# Shaping a minibinder against a SET domain-containing protein

The target was a SET domain-containing protein found in metagenomes, and the sequence used may represent just one domain of it.

Target sequence: MSILVPQNIDDIICNSVYTKETENGHAVFANHDIKKGDLIERGLARIVPLDGHDCQYCFTWSEDRTKWALCSGYATFYNTSKNANTVMNRDFEKYTFEIYAKTDISKHTELTHTYRSLGWRKCFSELDKTL

The starting binder was a helical miniprotein of 82 residues: SRKRTKEEEEVVEQIARAVRLYFELLKKLGLEITKEDFEWLFEAHKKYLKKYGLTDEEGKKMFEEIFKGALFLDEEEKKKKQ

The predicted pose of the binder on its target:
Amino acid sequence: MSILVPQNIDDIICNSVYTKETENGHAVFANHDIKKGDLIERGLARIVPLDGHDCQYCFTWSEDRTKWALCSGYATFYNTSKNANTVMNRDFEKYTFEIYAKTDISKHTELTHTYRSLGWRKCFSELDKTL
Amino acid sequence: SRKRTKEEEEVVEQIARAVRLYFELLKKLGLEITKEDFEWLFEAHKKYLKKYGLTDEEGKKMFEEIFKGALFLDEEEKKKKQ
């Protein structure tokens, strides 16, 4: 299947964050102060033939949860939290996503979001017990 | 191309890091690293790269180097598993 290139997307945005790699994986942090409601990241999604129930890096990409995608930029590396400081909006038809700040976020604060699948996806079952 | 400021170079480095991580993720998940992935990423980012002082040619070369590096490492790992 050909990979879709978005036709009318605004600029890709991925410079508001940085990562640190630890023994437990990546974590993503604010690279400058971010105000509530600010757009933090805008990027692309690629449909993949993976079963997202076994793949923590995949995002659901349909309302019926039968399609899975990988996202460009840093979106995959945000750790999850039930009290996350960001929210992801997905456009299933344009294959784009945007991440917005839910609160004011100071430079160097860790960015987190809540995966909608946290409570039902097999690869998150142990993490969900600890959140 | 014009000389980039230190701040512009940092943005370019962040973009390159994100692209490198994407290819590393494809490899980690056992997905094929393809020319279509390179083309998709470059076309999506070229306006952004130009904003920070890279011509289309410079940006394409940067992404090609990352892509070729990812292919080389993937091929080497497949040889070790044989």

The site combined the target's N-terminal stretch, from Ile3 to Asn15, with a strand carrying Leu44 and Arg46 and a largely hydrophobic surface including Leu50, Tyr57, Leu70 and Tyr74. The binder lay against it with its first two helices and the loop between them.

All structures and effects on binding described here came from prediction, not from laboratory measurement. Each trial changed the working design, meaning the best one so far, and was compared with it.

## 1. The loop and second helix

According to the prediction, the variant with Glu32Ile, Asp37Ser, Leu41Tyr and Ala44Leu bound far worse than the working design. No reliable pose emerged. Binder Asp37 had formed a salt bridge with target Arg46, which serine could not replace, and binder Ala44 had rested against target Ile12 and Leu44, where a larger side chain may have been crowded.

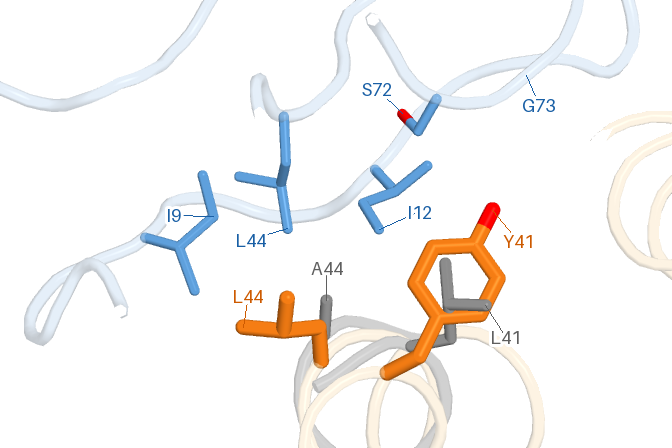
Ala44Leu and Leu41Tyr near target Ile12, Leu44 and Ser72, with old side chains gray, new ones orange and target residues blue. Here and below, any dashes link polar atoms that lie close in one sampled model; the text follows the consensus of the predictions, so the two can differ.

## 2. The first helix

The Gln14Glu, Leu25Lys variant was set against the working design, and its predicted binding was far inferior. The model could not place it with confidence. Binder Gln14 had hydrogen-bonded to target Tyr74, and binder Leu25 had lain against target Tyr57 and Thr76. Both changes brought charge to uncharged partners, a plausible cost.

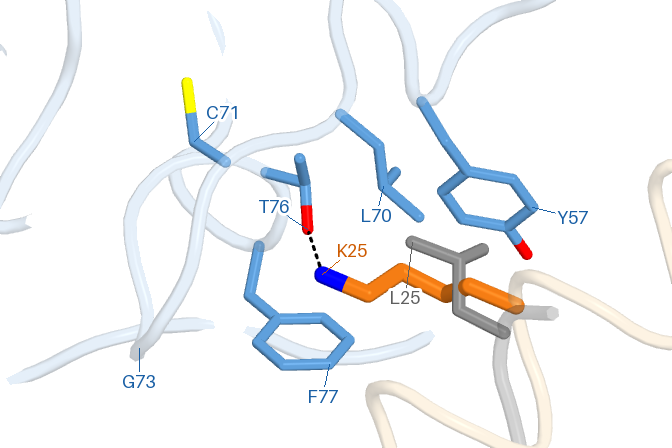
Leu25Lys beside target Tyr57, Thr76 and Phe77.

## 3. Positions 25 and 36

With Leu25Trp and Glu36Met, predicted affinity sank far below that of the working design, and the pose became uncertain. Tryptophan may have been too bulky for leucine's place by target Tyr57 and Thr76, although the change at binder Glu36, beside target Ile3, could also have contributed.

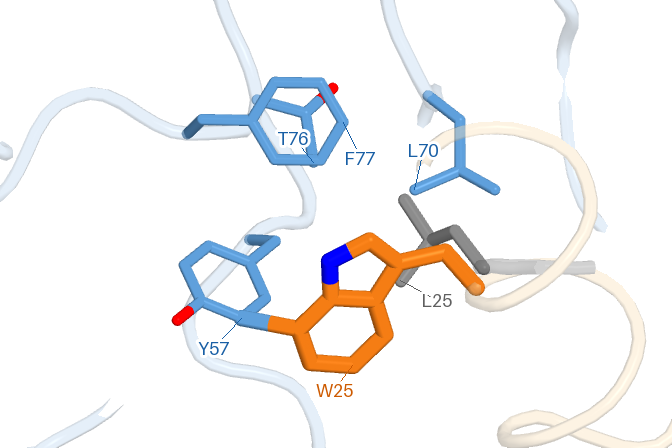
Leu25Trp among target Tyr57, Leu70, Thr76 and Phe77.

## 4. Positions 14 and 40

With Gln14Glu and Trp40Phe installed, the binder was predicted to be far inferior and had no dependable pose. Binder Trp40 had nestled among target Ile3, Val5, Leu44, Ala45 and Arg46 and hydrogen-bonded to the Leu4 backbone. Phenylalanine is smaller and lacks the ring NH for that bond. However, Gln14Glu also featured in trial 2, so the blame could not be assigned.

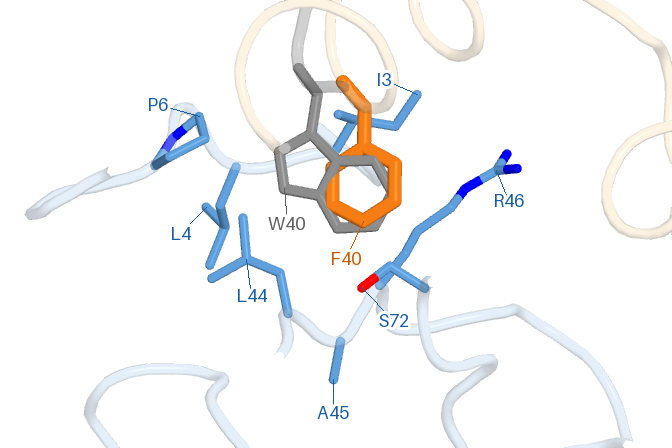
Trp40Phe with target Ile3, Leu4, Leu44, Ala45 and Arg46.

## 5. Positions 32 and 36

According to the prediction, the Glu32Lys, Glu36Gln variant bound about as well as the working design, which was retained. Binder residue 32 lost only a glancing contact with target Arg46, and Gln36 still leaned on target Ile3. Neither negative charge appeared essential.

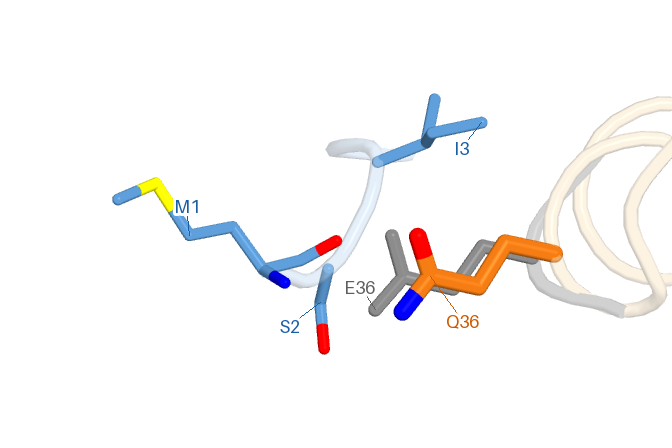
Glu36Gln near target Met1, Ser2 and Ile3.

## 6. The first helix and loop

The Gln14Ile, Glu32Pro variant showed superior predicted binding and became the working design. Binder Ile14 gave up glutamine's side-chain hydrogen bond to target Tyr74 but kept the backbone one, and it packed against target Asn15 and Tyr74. A hydrocarbon side chain plausibly suited the aromatic ring. Pro32 made no lasting target contact but may have stiffened the binder's loop.

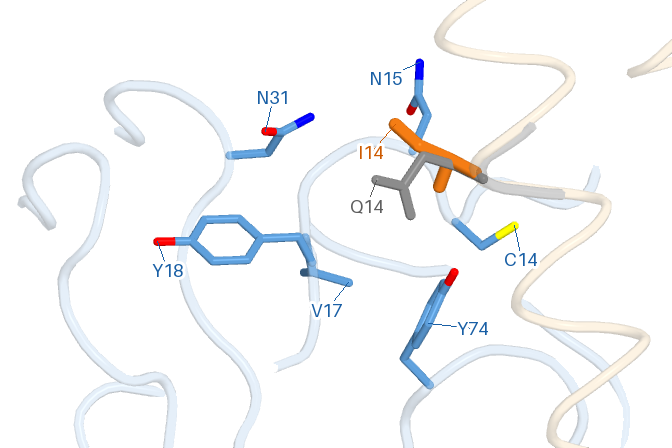
Gln14Ile beside target Asn15, Val17 and Tyr74.

## 7. Both contacting helices

With Ile15Leu, Lys28Arg, Glu36Asp and Leu41Glu, predicted affinity fell below that of the working design. Binder Leu15 gained packing on target Cys14, Arg28 preserved the contacts with target Tyr57, and Glu41 formed a salt bridge with target Arg46. Asp36, though, lost touch with the target, while binder Trp40, Ala44 and Tyr48 slipped off target Ala45, Leu44 and Ile13, respectively. The gains apparently did not repay this shift in the second helix.

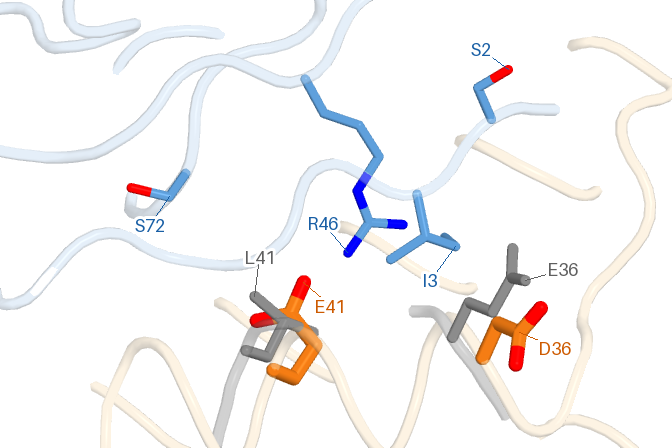
Glu36Asp and Leu41Glu near target Ser2, Ile3, Arg46 and Ser72.

## 8. The start of the second helix

With Glu36Arg and Asp37Asn installed, the binder was predicted to be far inferior. Asn37 merely grazed target Arg46, with no salt bridge, and binder Trp40 lost its contact with target Ala45. Removing two acids while adding an arginine probably made this part of the binder a poor match for the positive Arg46.

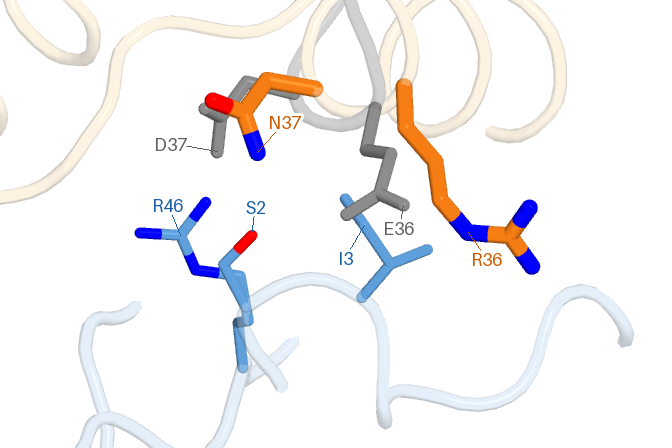
Glu36Arg and Asp37Asn with target Ser2, Ile3 and Arg46.

## 9. An alanine and three tyrosines

According to the prediction, the variant with Ala18Lys, Tyr22Arg, Tyr48Glu and Tyr52Leu bound far worse, without a trustworthy pose. Binder Ala18 had sat close against target Gly73 and Tyr74, probably leaving little room for lysine. Leucine at binder position 52 also lacked the hydroxyl that had bonded to target Asn15.

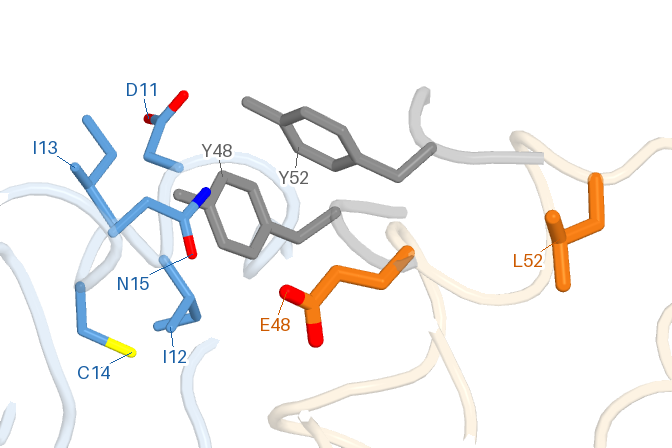
Tyr48Glu and Tyr52Leu along target Asp11, Ile12, Ile13 and Asn15.

## 10. Positions 11 and 48

The Val11Ser, Tyr48Glu variant had superior predicted binding and became the working design. Binder Ser11 kept valine's packing on target Asn15 and added a hydrogen bond. Glu48 surrendered tyrosine's bond to Asn15 and only brushed target Ile12 and Ile13, but binder Lys47 gained a salt bridge with target Asp11. These polar contacts may have outweighed the lost packing, and Tyr48Glu now seemed an unlikely sole cause of the result in trial 9.

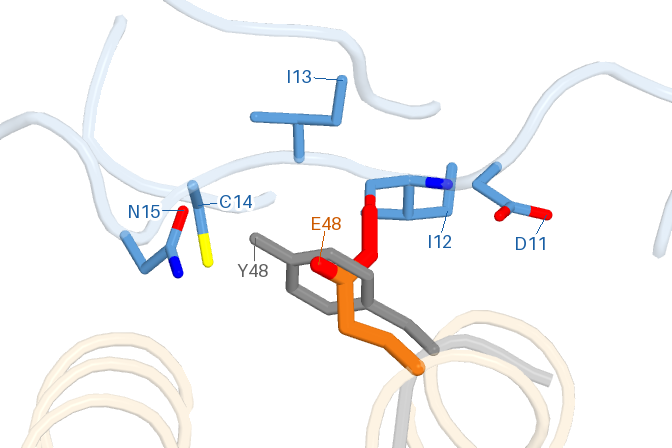
Tyr48Glu near target Asp11, Ile12, Ile13 and Asn15.

## 11. Positions 22 and 37

With Tyr22Met and Asp37Trp, predicted affinity stayed about level, and neither change was kept. Binder Met22 touched target Leu70 as tyrosine had. Trp37 exchanged the salt bridge for packing on target Arg46, Val48 and Leu70, while binder Lys47 lost its bridge to target Asp11. A broad ring could apparently compensate for the missing charge at position 37, as asparagine may not have done.

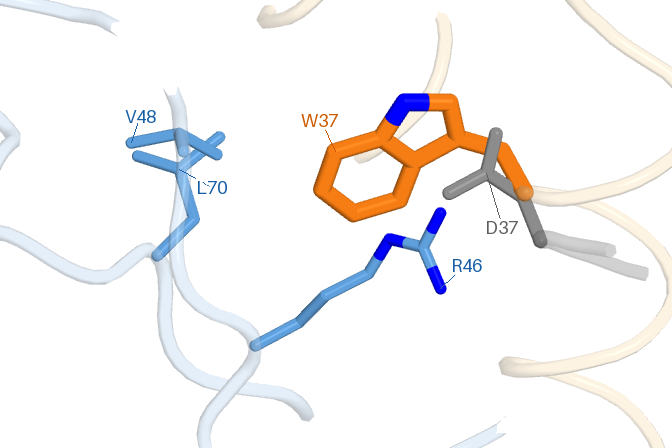
Asp37Trp beside target Arg46, Val48 and Leu70.

## 12. The first and third helices

With Arg17Leu, Lys27Pro, Lys60Arg and Phe67Tyr installed, the binder was predicted to be superior, and it became the working design. Binder Leu17 lost arginine's hydrogen bond to target Thr19, and the other changed residues had no steady target contact. Elsewhere, binder Tyr22 gained a hydrogen bond to target Arg46 and Trp40 gained packing on target Val5, while binder Lys28 left target Tyr57 and Leu25 left target Thr76. The contacts did not clearly explain the improvement.

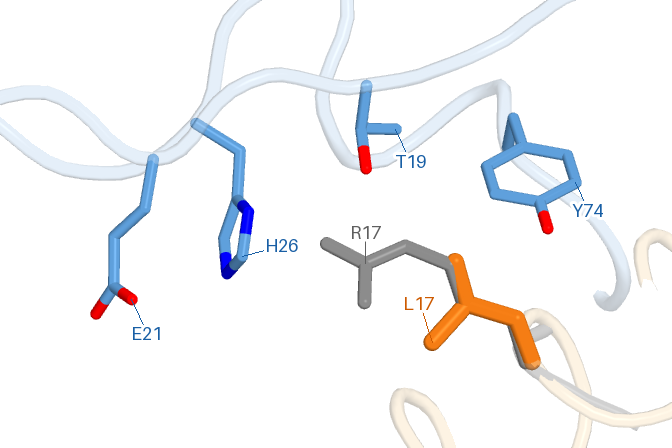
Arg17Leu near target Thr19, His26 and Tyr74.

## 13. Positions 14 and 22

According to the prediction, the Ile14Leu, Tyr22Arg variant bound much like the working design, which stayed in place. Binder Leu14 reproduced isoleucine's contacts with target Asn15 and Tyr74. Arg22 traded contacts with target Arg46 and Leu70 for a hydrogen bond to the target's Cys71 backbone. Position 22 thus seemed accommodating.

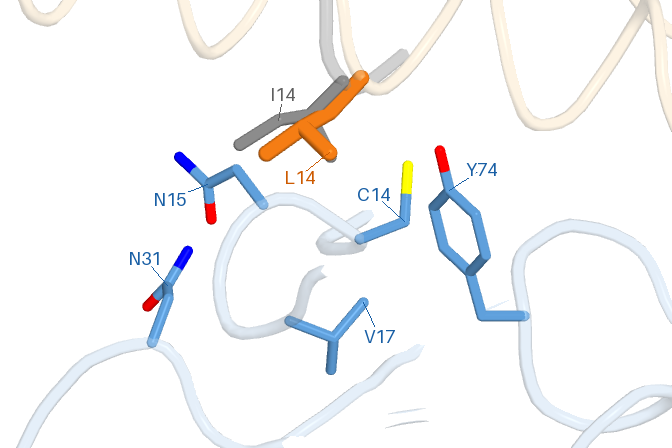
Ile14Leu beside target Asn15, Val17 and Tyr74.

## 14. Two aromatic residues

The Tyr22Phe, Trp40Asp variant showed far inferior predicted binding and no convincing pose. Phenylalanine removed the hydroxyl that bonded to target Arg46, but earlier variants had managed without that bond. The likelier cause was replacing binder Trp40 with a small, charged residue amid target Ile3, Val5 and Leu44.

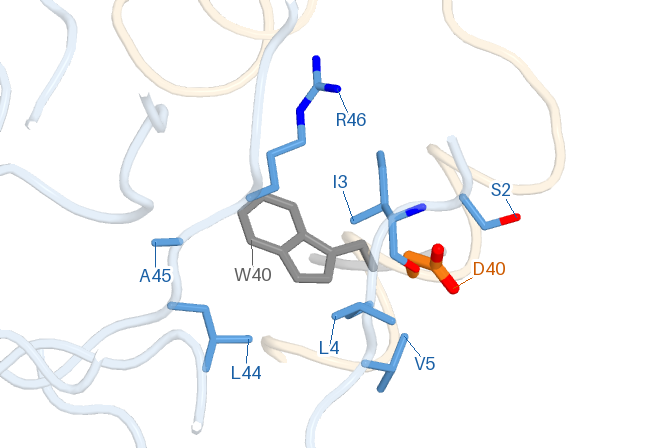
Trp40Asp, with the variant laid onto the earlier design's pose, among target Ile3, Leu4, Val5, Leu44 and Arg46.

## 15. Positions 31 and 45

With Leu31Ile and His45Trp, predicted affinity dropped far below that of the working design. Binder Ile31 kept target Val48 and Leu50 but lost Pro49. Trp45 retained contact with target Ile12 and reached Cys14, yet binder Trp40 lost its hydrogen bond to the target's Leu4 backbone. The altered shapes may have nudged the binder out of its fit.

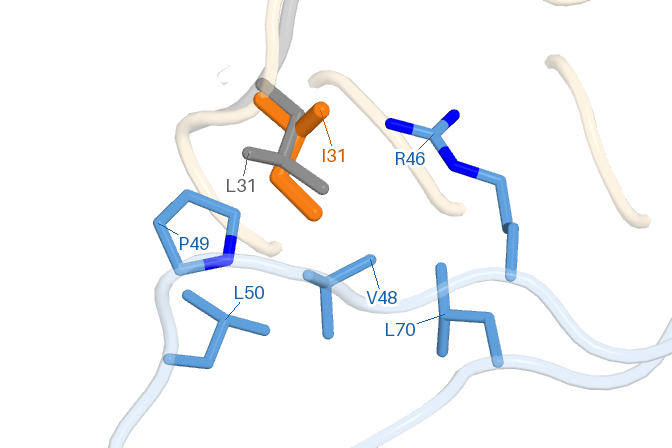
Leu31Ile against target Val48, Pro49 and Leu50.

## 16. Across the binding face

With Ser11Asp, Tyr22Ile, Leu29Lys and Asp37Tyr installed, the binder was predicted to be far inferior and could not be placed reliably. Binder Leu29 had been tucked among target Leu50, Cys55, Tyr57 and Leu70, an unfavorable setting for a charge. The other changes altered partners of target Asn15 and Arg46 and may have added to the loss.

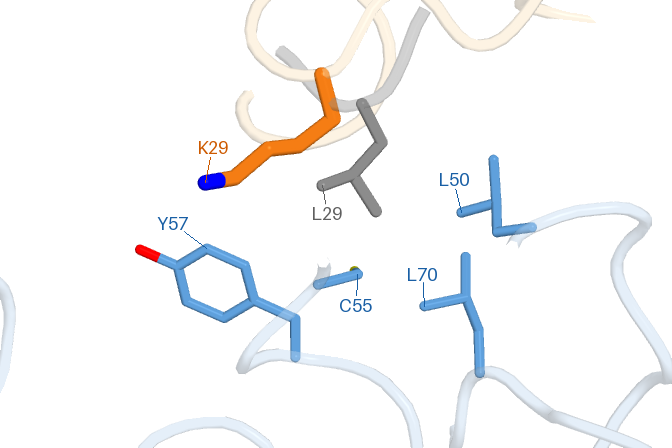
Leu29Lys, with the variant laid onto the earlier design's pose, among target Leu50, Cys55, Tyr57 and Leu70.

## 17. Positions 14, 22, 29 and 43

According to the prediction, the variant with Ile14Val, Tyr22Met, Leu29His and Glu43Arg bound far worse, again with an uncertain pose. Met22 had been tolerated before, and polar histidine in binder Leu29's hydrophobic niche was a stronger suspect. Shortening the side chain facing target Tyr74, or reversing the charge beside target Val5, could also have mattered.

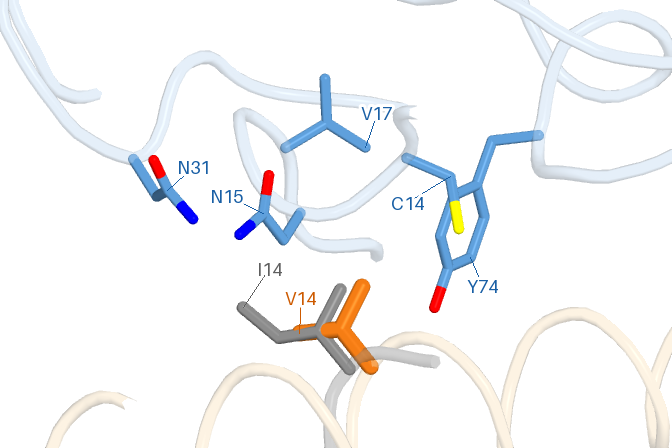
Ile14Val near target Asn15, Val17 and Tyr74.

## What the target wants from a binder

The best design came from trial 12 and carried Val11Ser, Gln14Ile, Arg17Leu, Lys27Pro, Glu32Pro, Tyr48Glu, Lys60Arg and Phe67Tyr. It was predicted to bind far better than the start, with a confidently modelled interface.

Final sequence: SRKRTKEEEESVEIIALAVRLYFELLPKLGLPITKEDFEWLFEAHKKELKKYGLTDEEGRKMFEEIYKGALFLDEEEKKKKQ

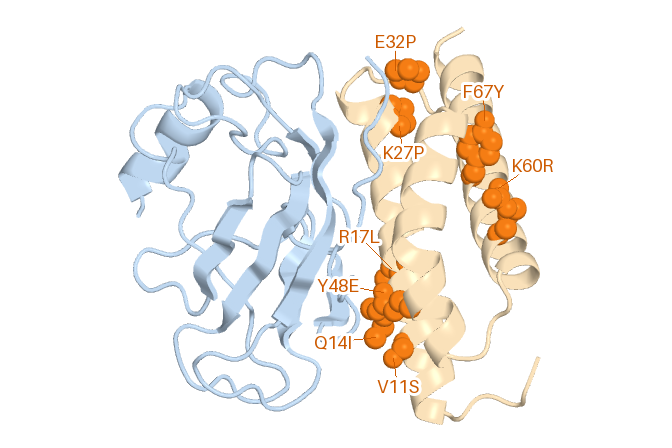
The whole final complex, with the target pale blue, the binder pale orange and side chains that differ from the start as orange spheres.

Because changes always came in groups, the preference at each position remained an inference. The predictions favored a hydrophobic center: binder Trp40 between the target's N-terminal stretch and its Leu44 strand, and binder leucines at 21, 25, 29 and 31 against target Phe77, Tyr57, Leu70 and Leu50. Beside target Tyr74, they favored isoleucine or leucine at binder position 14 and a small alanine at 18.

Around that center, they favored polar partners: binder Ser11 and Tyr52 for target Asn15, and binder Lys47 and Lys51 for target Asp11. Target Arg46 was suited by an acid at binder position 37, or by tryptophan packing against it. Binder positions 22 and 32 tolerated varied side chains.

The predictions argued against replacing binder Trp40, putting charged or polar residues at 25 or 29, placing glutamate at 14, and adding bulk at 18, 25, 44 or 45.